Editing a minibinder against a RelE/ParE family toxin

Our target was a type II toxin-antitoxin system RelE/ParE family toxin from unclassified Adlercreutzia: MRPREVLLLDDAIADLRDIRQHIYEVSRSRTVADKYLKRLRYGLRHLDYTAEACPRYRREDGGETPYRFTPLGHYIAFFIVEDDVVKVDRILHSRRDFGRALGGSGLGYN

Our starting binder had 72 residues: MKLTEEQIRAFARERAEKIVAEMRKRGVPVTPGEYPYLAKAFEEKFPGAPTRDVPEFFFQLAEIIEELEAEQ

The site centered on the target's strand residues F69 and P71. The binder's third helix lay across them and reached target Y57, H74, R95 and F98, while its second helix met target H46, A53 and P55. Every structure and binding effect here came from computation, not from a laboratory test.

1. The first step changed A to K at position 62 and E to S at position 66, both in the third helix. Versus the running best, still the starting design, the pair was predicted to bind far worse. Binder A62 had rested on target H74, and E66 had grazed target R39 and H74. The variant could not be placed reliably, so its contacts offered no explanation, and both edits were dropped.

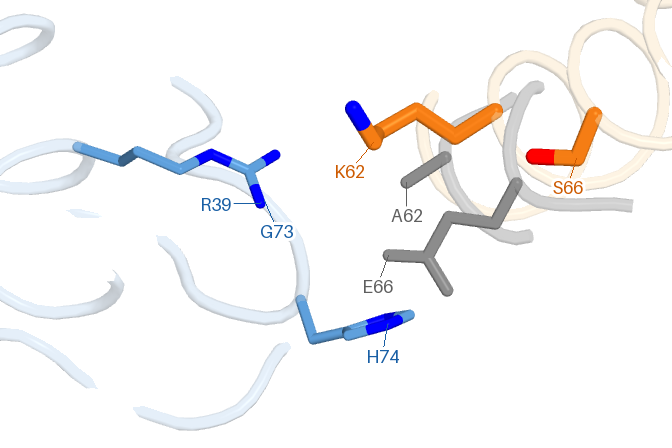
A to K at position 62 and E to S at position 66 near target R39, G73 and H74, with old side chains gray, new ones orange and target residues blue. Here and below, any dashes link polar atoms that lie close in one sampled model; only those that persist from model to model count as bonds in the text.

2. Next came T to S at position 51 and P to M at position 55, in the same helix. In the model, these made the binder far more potent at binding the target. Serine hydrogen-bonded to the backbone of target R56 and R58. Methionine kept proline's contacts with target F69 and F98 and added Y57 and F78, suggesting that a long, flexible, nonpolar side chain suited this aromatic patch. Binder E5 lost its salt bridge to target R95, but the pair became the running best.

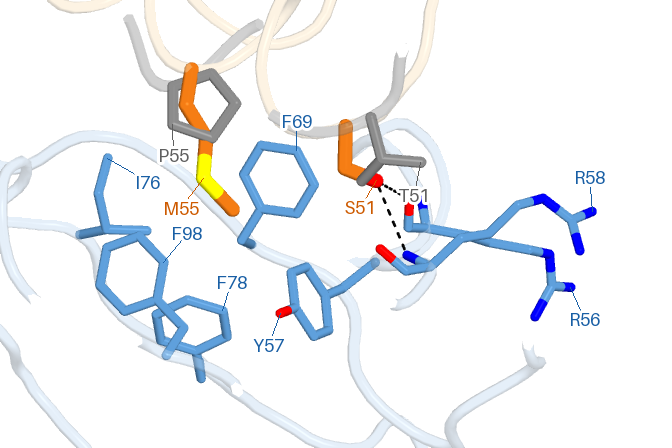
T to S at position 51 and P to M at position 55, among target R56, Y57, R58, F69, F78 and F98.

3. This step combined A to E at position 39, in the second helix, with A to K at position 62. Incorporating them was expected to reduce affinity sharply. Binder A39 had sat against target P55, and A62 had just brushed target G73. No dependable pose emerged. Lysine at 62 had now appeared in two failures, though never alone.

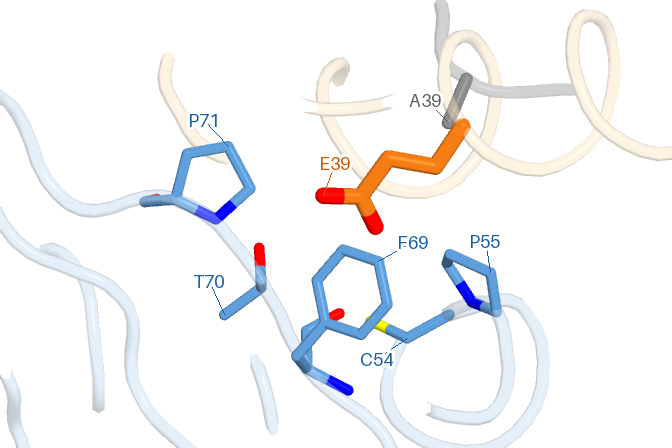
A to E at position 39, near target C54, P55 and F69.

4. Then came G to H at position 33, in the second helix, and V to W at position 54, in the third. The predicted effect on binding was strongly unfavorable. Histidine met target Y42 and H46, and tryptophan added target P55 to valine's contact with target F69. However, binder S51 lost target F69 and binder F58 lost target P55, so the large ring may have crowded its neighbors.

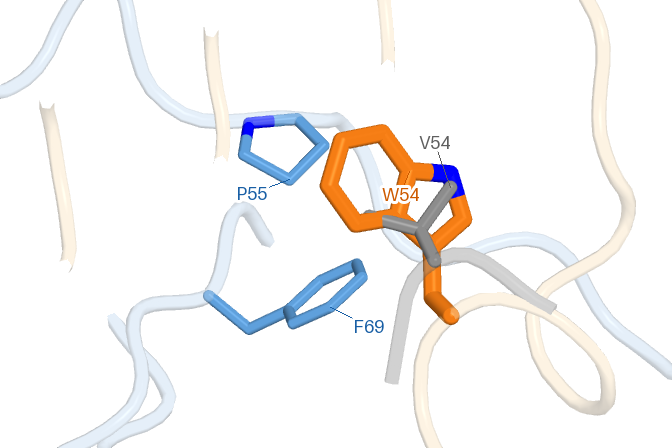
V to W at position 54, beside target P55 and F69.

5. Three edits arrived together: K to R at position 40, R to Y at position 52 and F to Q at position 58. Against the running best, this variant bound far worse in the prediction, and its placement was uncertain. Binder K40 had touched target A53, R52 had skimmed target E60, and F58 had covered target P55, F69 and P71. Trading that ring for a polar amide was one plausible cost.

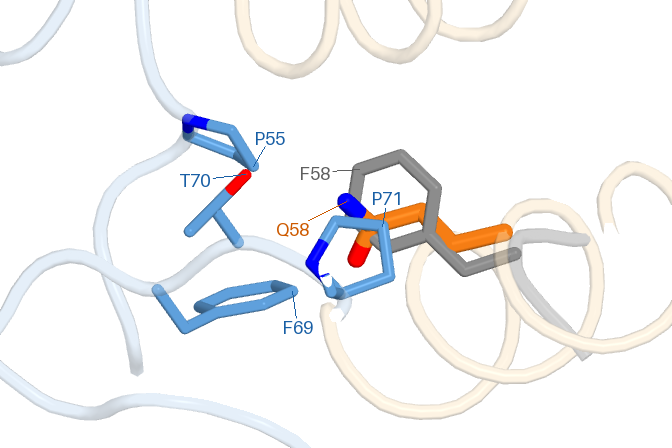
F to Q at position 58, laid onto the earlier design's pose, with target P55, F69 and P71.

6. The next edits were S to Y at position 51 and F to Y at position 58. They left the modelled binder much less potent at binding. Binder Y51 hydrogen-bonded to target E60 but gave up serine's bonds to the target backbone, while binder Y58 still lay on target F69 and P71. The lost backbone bonds seemed the likelier problem.

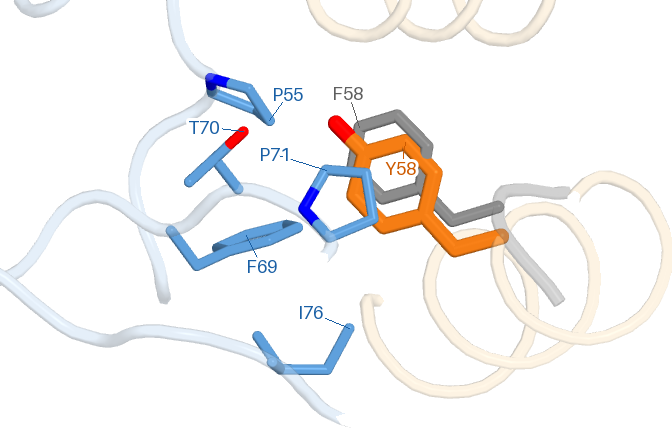
F to Y at position 58, with target P55, F69, T70 and P71.

7. In the second helix, this step changed Y to R at position 35 and K to R at position 40. Incorporating both reduced predicted affinity. Binder R35 touched target P71 as tyrosine had, but R40 made only a glancing contact with target A53, and binder F58 lost target P55. Looser packing may have explained the decline.

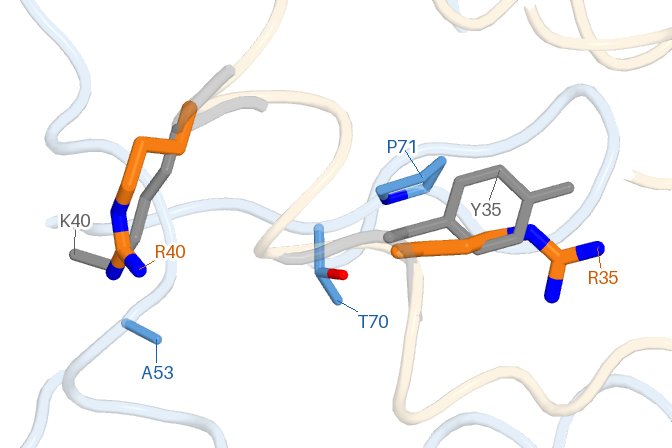
Y to R at position 35 and K to R at position 40, near target A53, T70 and P71.

8. Here we had G to Q at position 33, M to Y at position 55 and F to W at position 58. For binding, the computed result was highly unfavorable. Glutamine met target T50, but tyrosine lost methionine's contacts with target Y57, F78 and F98, and tryptophan lost target F69. The binder shifted, and its E56 no longer paired with target R95. Perhaps the bulkier rings did not fit the original pose.

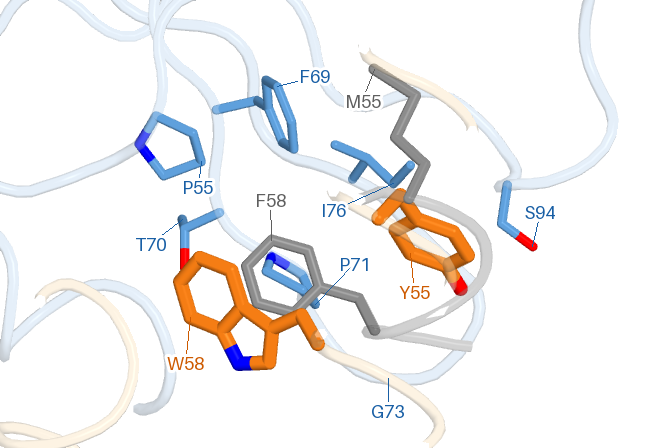
M to Y at position 55 and F to W at position 58, among target P55, F69, P71, I76 and S94.

9. This step paired G to V at position 33 with S to G at position 51. Versus the running best, the variant was predicted to bind far worse, with no trustworthy pose. Binder G33 had only skirted target H46 and T50. Glycine at 51 removed the hydroxyl that probably held the target backbone, although the two effects could not be separated.

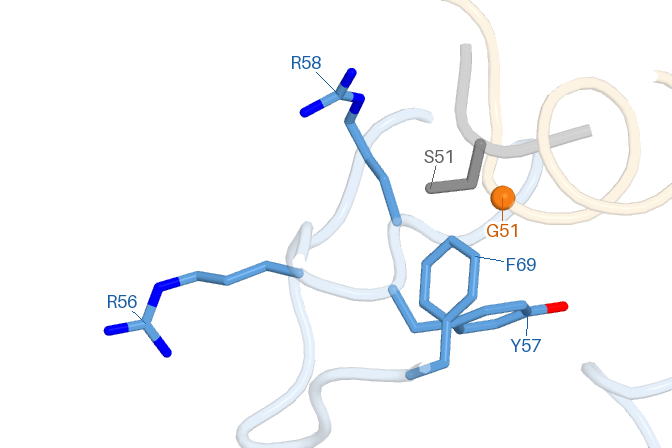
S to G at position 51, beside target R56, Y57, R58 and F69.

10. Next were Y to F at position 35, M to L at position 55 and E to P at position 56. Together they rendered the binder far less potent in predicted binding. Phenylalanine made broader contact, but leucine missed target Y57 and F78, and proline abolished the salt bridge to target R95. The pose moved, taking binder F58 off target P55 and F69. Proline may also have strained the helix.

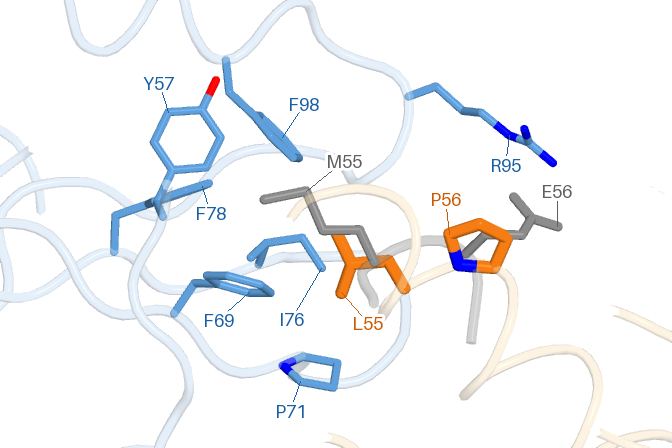
M to L at position 55 and E to P at position 56, with target Y57, F69, F78, R95 and F98.

11. This step joined F to Y at position 58 with E to S at position 66. Incorporating them left expected affinity about the same, and the running best stood. Tyrosine preserved the ring's contacts with target P55, F69 and P71, and serine lost only a faint touch on target H74. Looking back, this pointed toward binder K62 as the trouble in step 1 and binder Y51 in step 6.

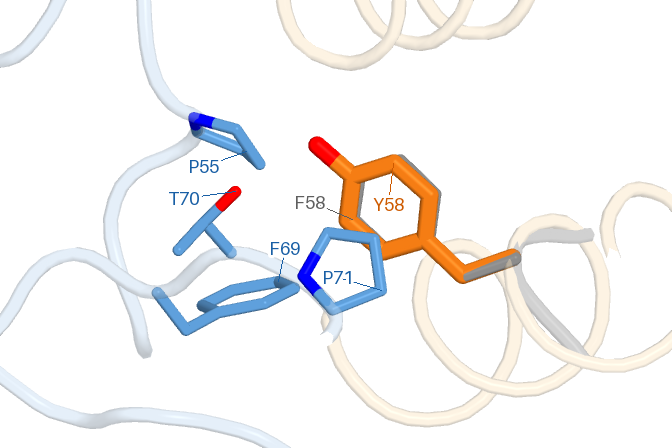
F to Y at position 58, beside target P55, F69 and P71.

12. Then came F to L at position 11, in the first helix, S to I at position 51 and F to E at position 58. The binding prediction was very unfavorable, and the complex could not be modelled with confidence. Binder F11 had made no lasting target contact. Isoleucine lacked serine's hydroxyl, and glutamate put a charge where a ring had met nonpolar surface, so either could have hurt.

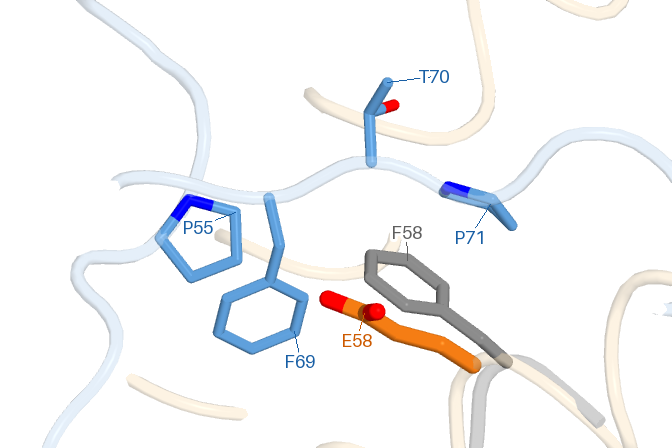
F to E at position 58, laid onto the earlier design's pose, near target P55, F69 and P71.

13. The edits here were G to D at position 33 and E to M at position 66. This variant and the running best were predicted to bind about equally well. Aspartate hydrogen-bonded to target H46, methionine settled against target H74, and binder R52 closed in on target E60. These firmer contacts brought no evident gain, and neither edit was kept.

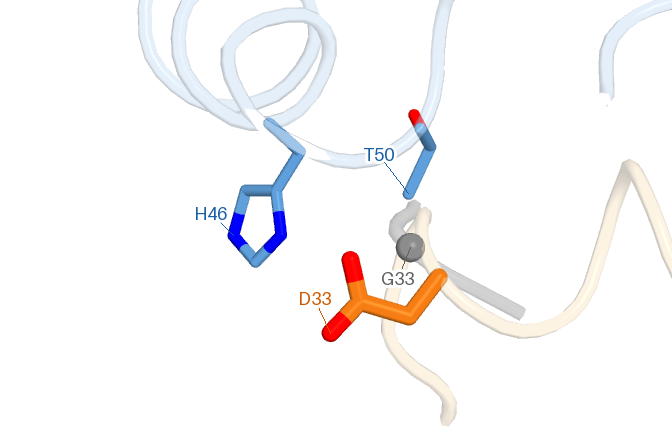
G to D at position 33, near target H46 and T50.

14. This step made G to A at position 33 and V to L at position 54. The pair rendered the modelled binder more potent at binding and became the running best. Alanine, like glycine, hardly reached target H46 and T50, though it may have steadied its helix. Leucine kept target F69 and added P55, as tryptophan had in step 4, but without costing its neighbors their contacts.

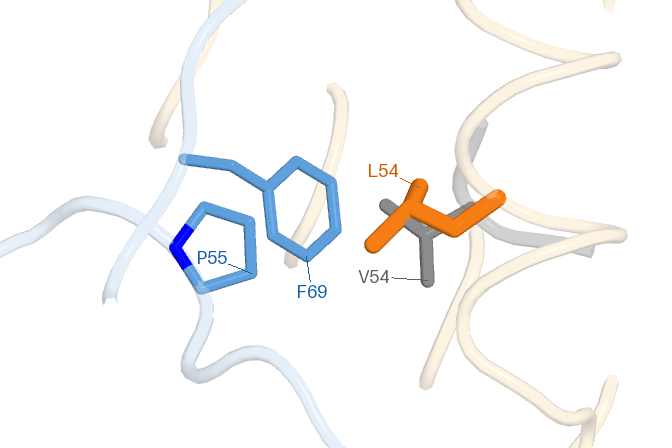
V to L at position 54, beside target P55 and F69.

15. Next came P to K at position 29, in a loop, A to G at position 39 and A to L at position 62. Incorporating them boosted predicted affinity, and all three entered the running best. Position 29 stayed off the interface, and glycine gave up target P55. Leucine reached target P71, where alanine had only grazed target G73. Binder P36 gained target H46 and binder Y37 gained target A53, while binder F59 lost target H74. The added nonpolar packing may have outweighed the losses.

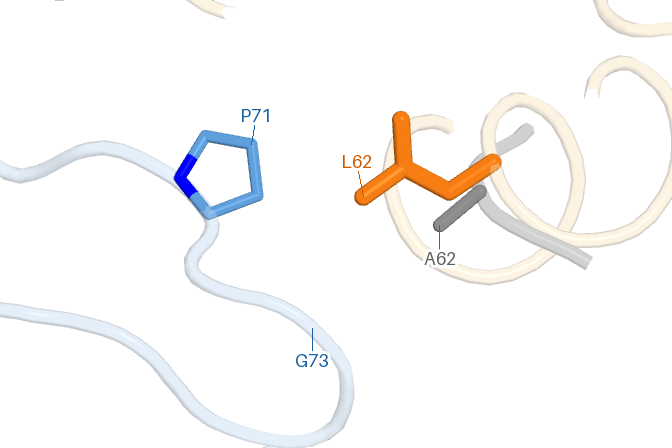
A to L at position 62, near target P71 and G73.

16. This step brought A to S at position 33, K to R at position 40 and L to Q at position 54. Their computed effect on binding was strongly unfavorable. Serine changed little, arginine loosened the contact with target A53, and the recent gains at binder P36 and Y37 vanished, although binder P32 and R52 found new contacts. Glutamine still lay on target P55 and F69, but its polar amide probably suited them poorly.

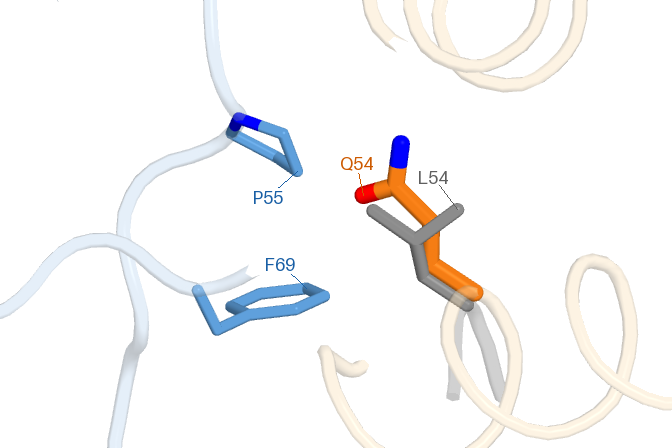
L to Q at position 54, beside target P55 and F69.

17. Then came Y to R at position 35 and F to M at position 59. Versus the running best, the pair was predicted to bind far worse. Arginine lost tyrosine's contact with target P71, and methionine lay against target I76 and S94 instead of R95. Binder R52 gained hydrogen bonds to the target backbone, but binder P32, P36 and F58 each lost a contact. One or both rings may have helped seat the helices.

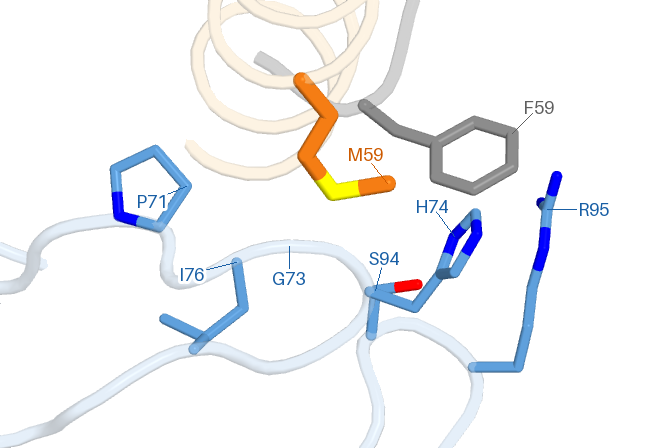
F to M at position 59, among target H74, I76, S94 and R95.

The best design overall came from step 15 and carried the edits of steps 2, 14 and 15. It had a confidently modelled interface and was predicted to bind far better than the start: MKLTEEQIRAFARERAEKIVAEMRKRGVKVTPAEYPYLGKAFEEKFPGAPSRDLMEFFFQLLEIIEELEAEQ

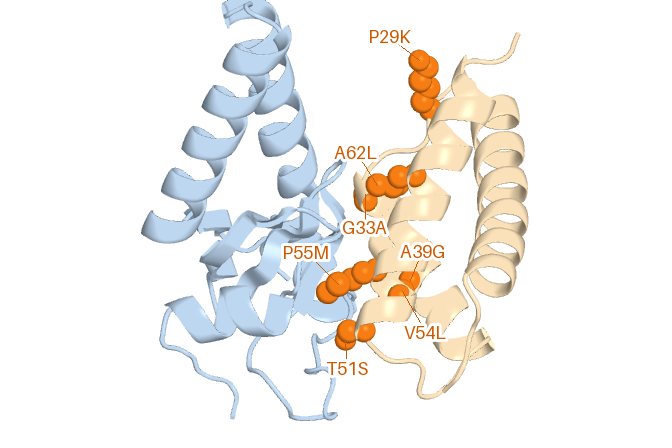
The whole final complex, with the target pale blue, the binder pale orange and side chains that differ from the start as orange spheres.

So what did this target want? The predictions favored nonpolar cover over target P55, F69 and P71, supplied by binder L54, L62 and a ring at 58, where phenylalanine served and tyrosine was tolerated. They favored flexible methionine at binder position 55, reaching among target Y57, F69, F78 and F98, and small serine at 51, bonding to the target backbone. Around this core, every improved design retained binder P32, Y35, P36 and K40 in the second helix, along with E56 and F59 against target R95.

The predictions disfavored variants with tryptophan at binder position 54 or 58, glutamine at either, glutamate at 58, lysine at 62, arginine at 35 or 40, or replacements for S51, M55, E56 or F59. Because the edits always came in groups, these individual preferences remained inferences. Overall, the predictions favored side chains that extended the central packing while preserving the main contacts already there.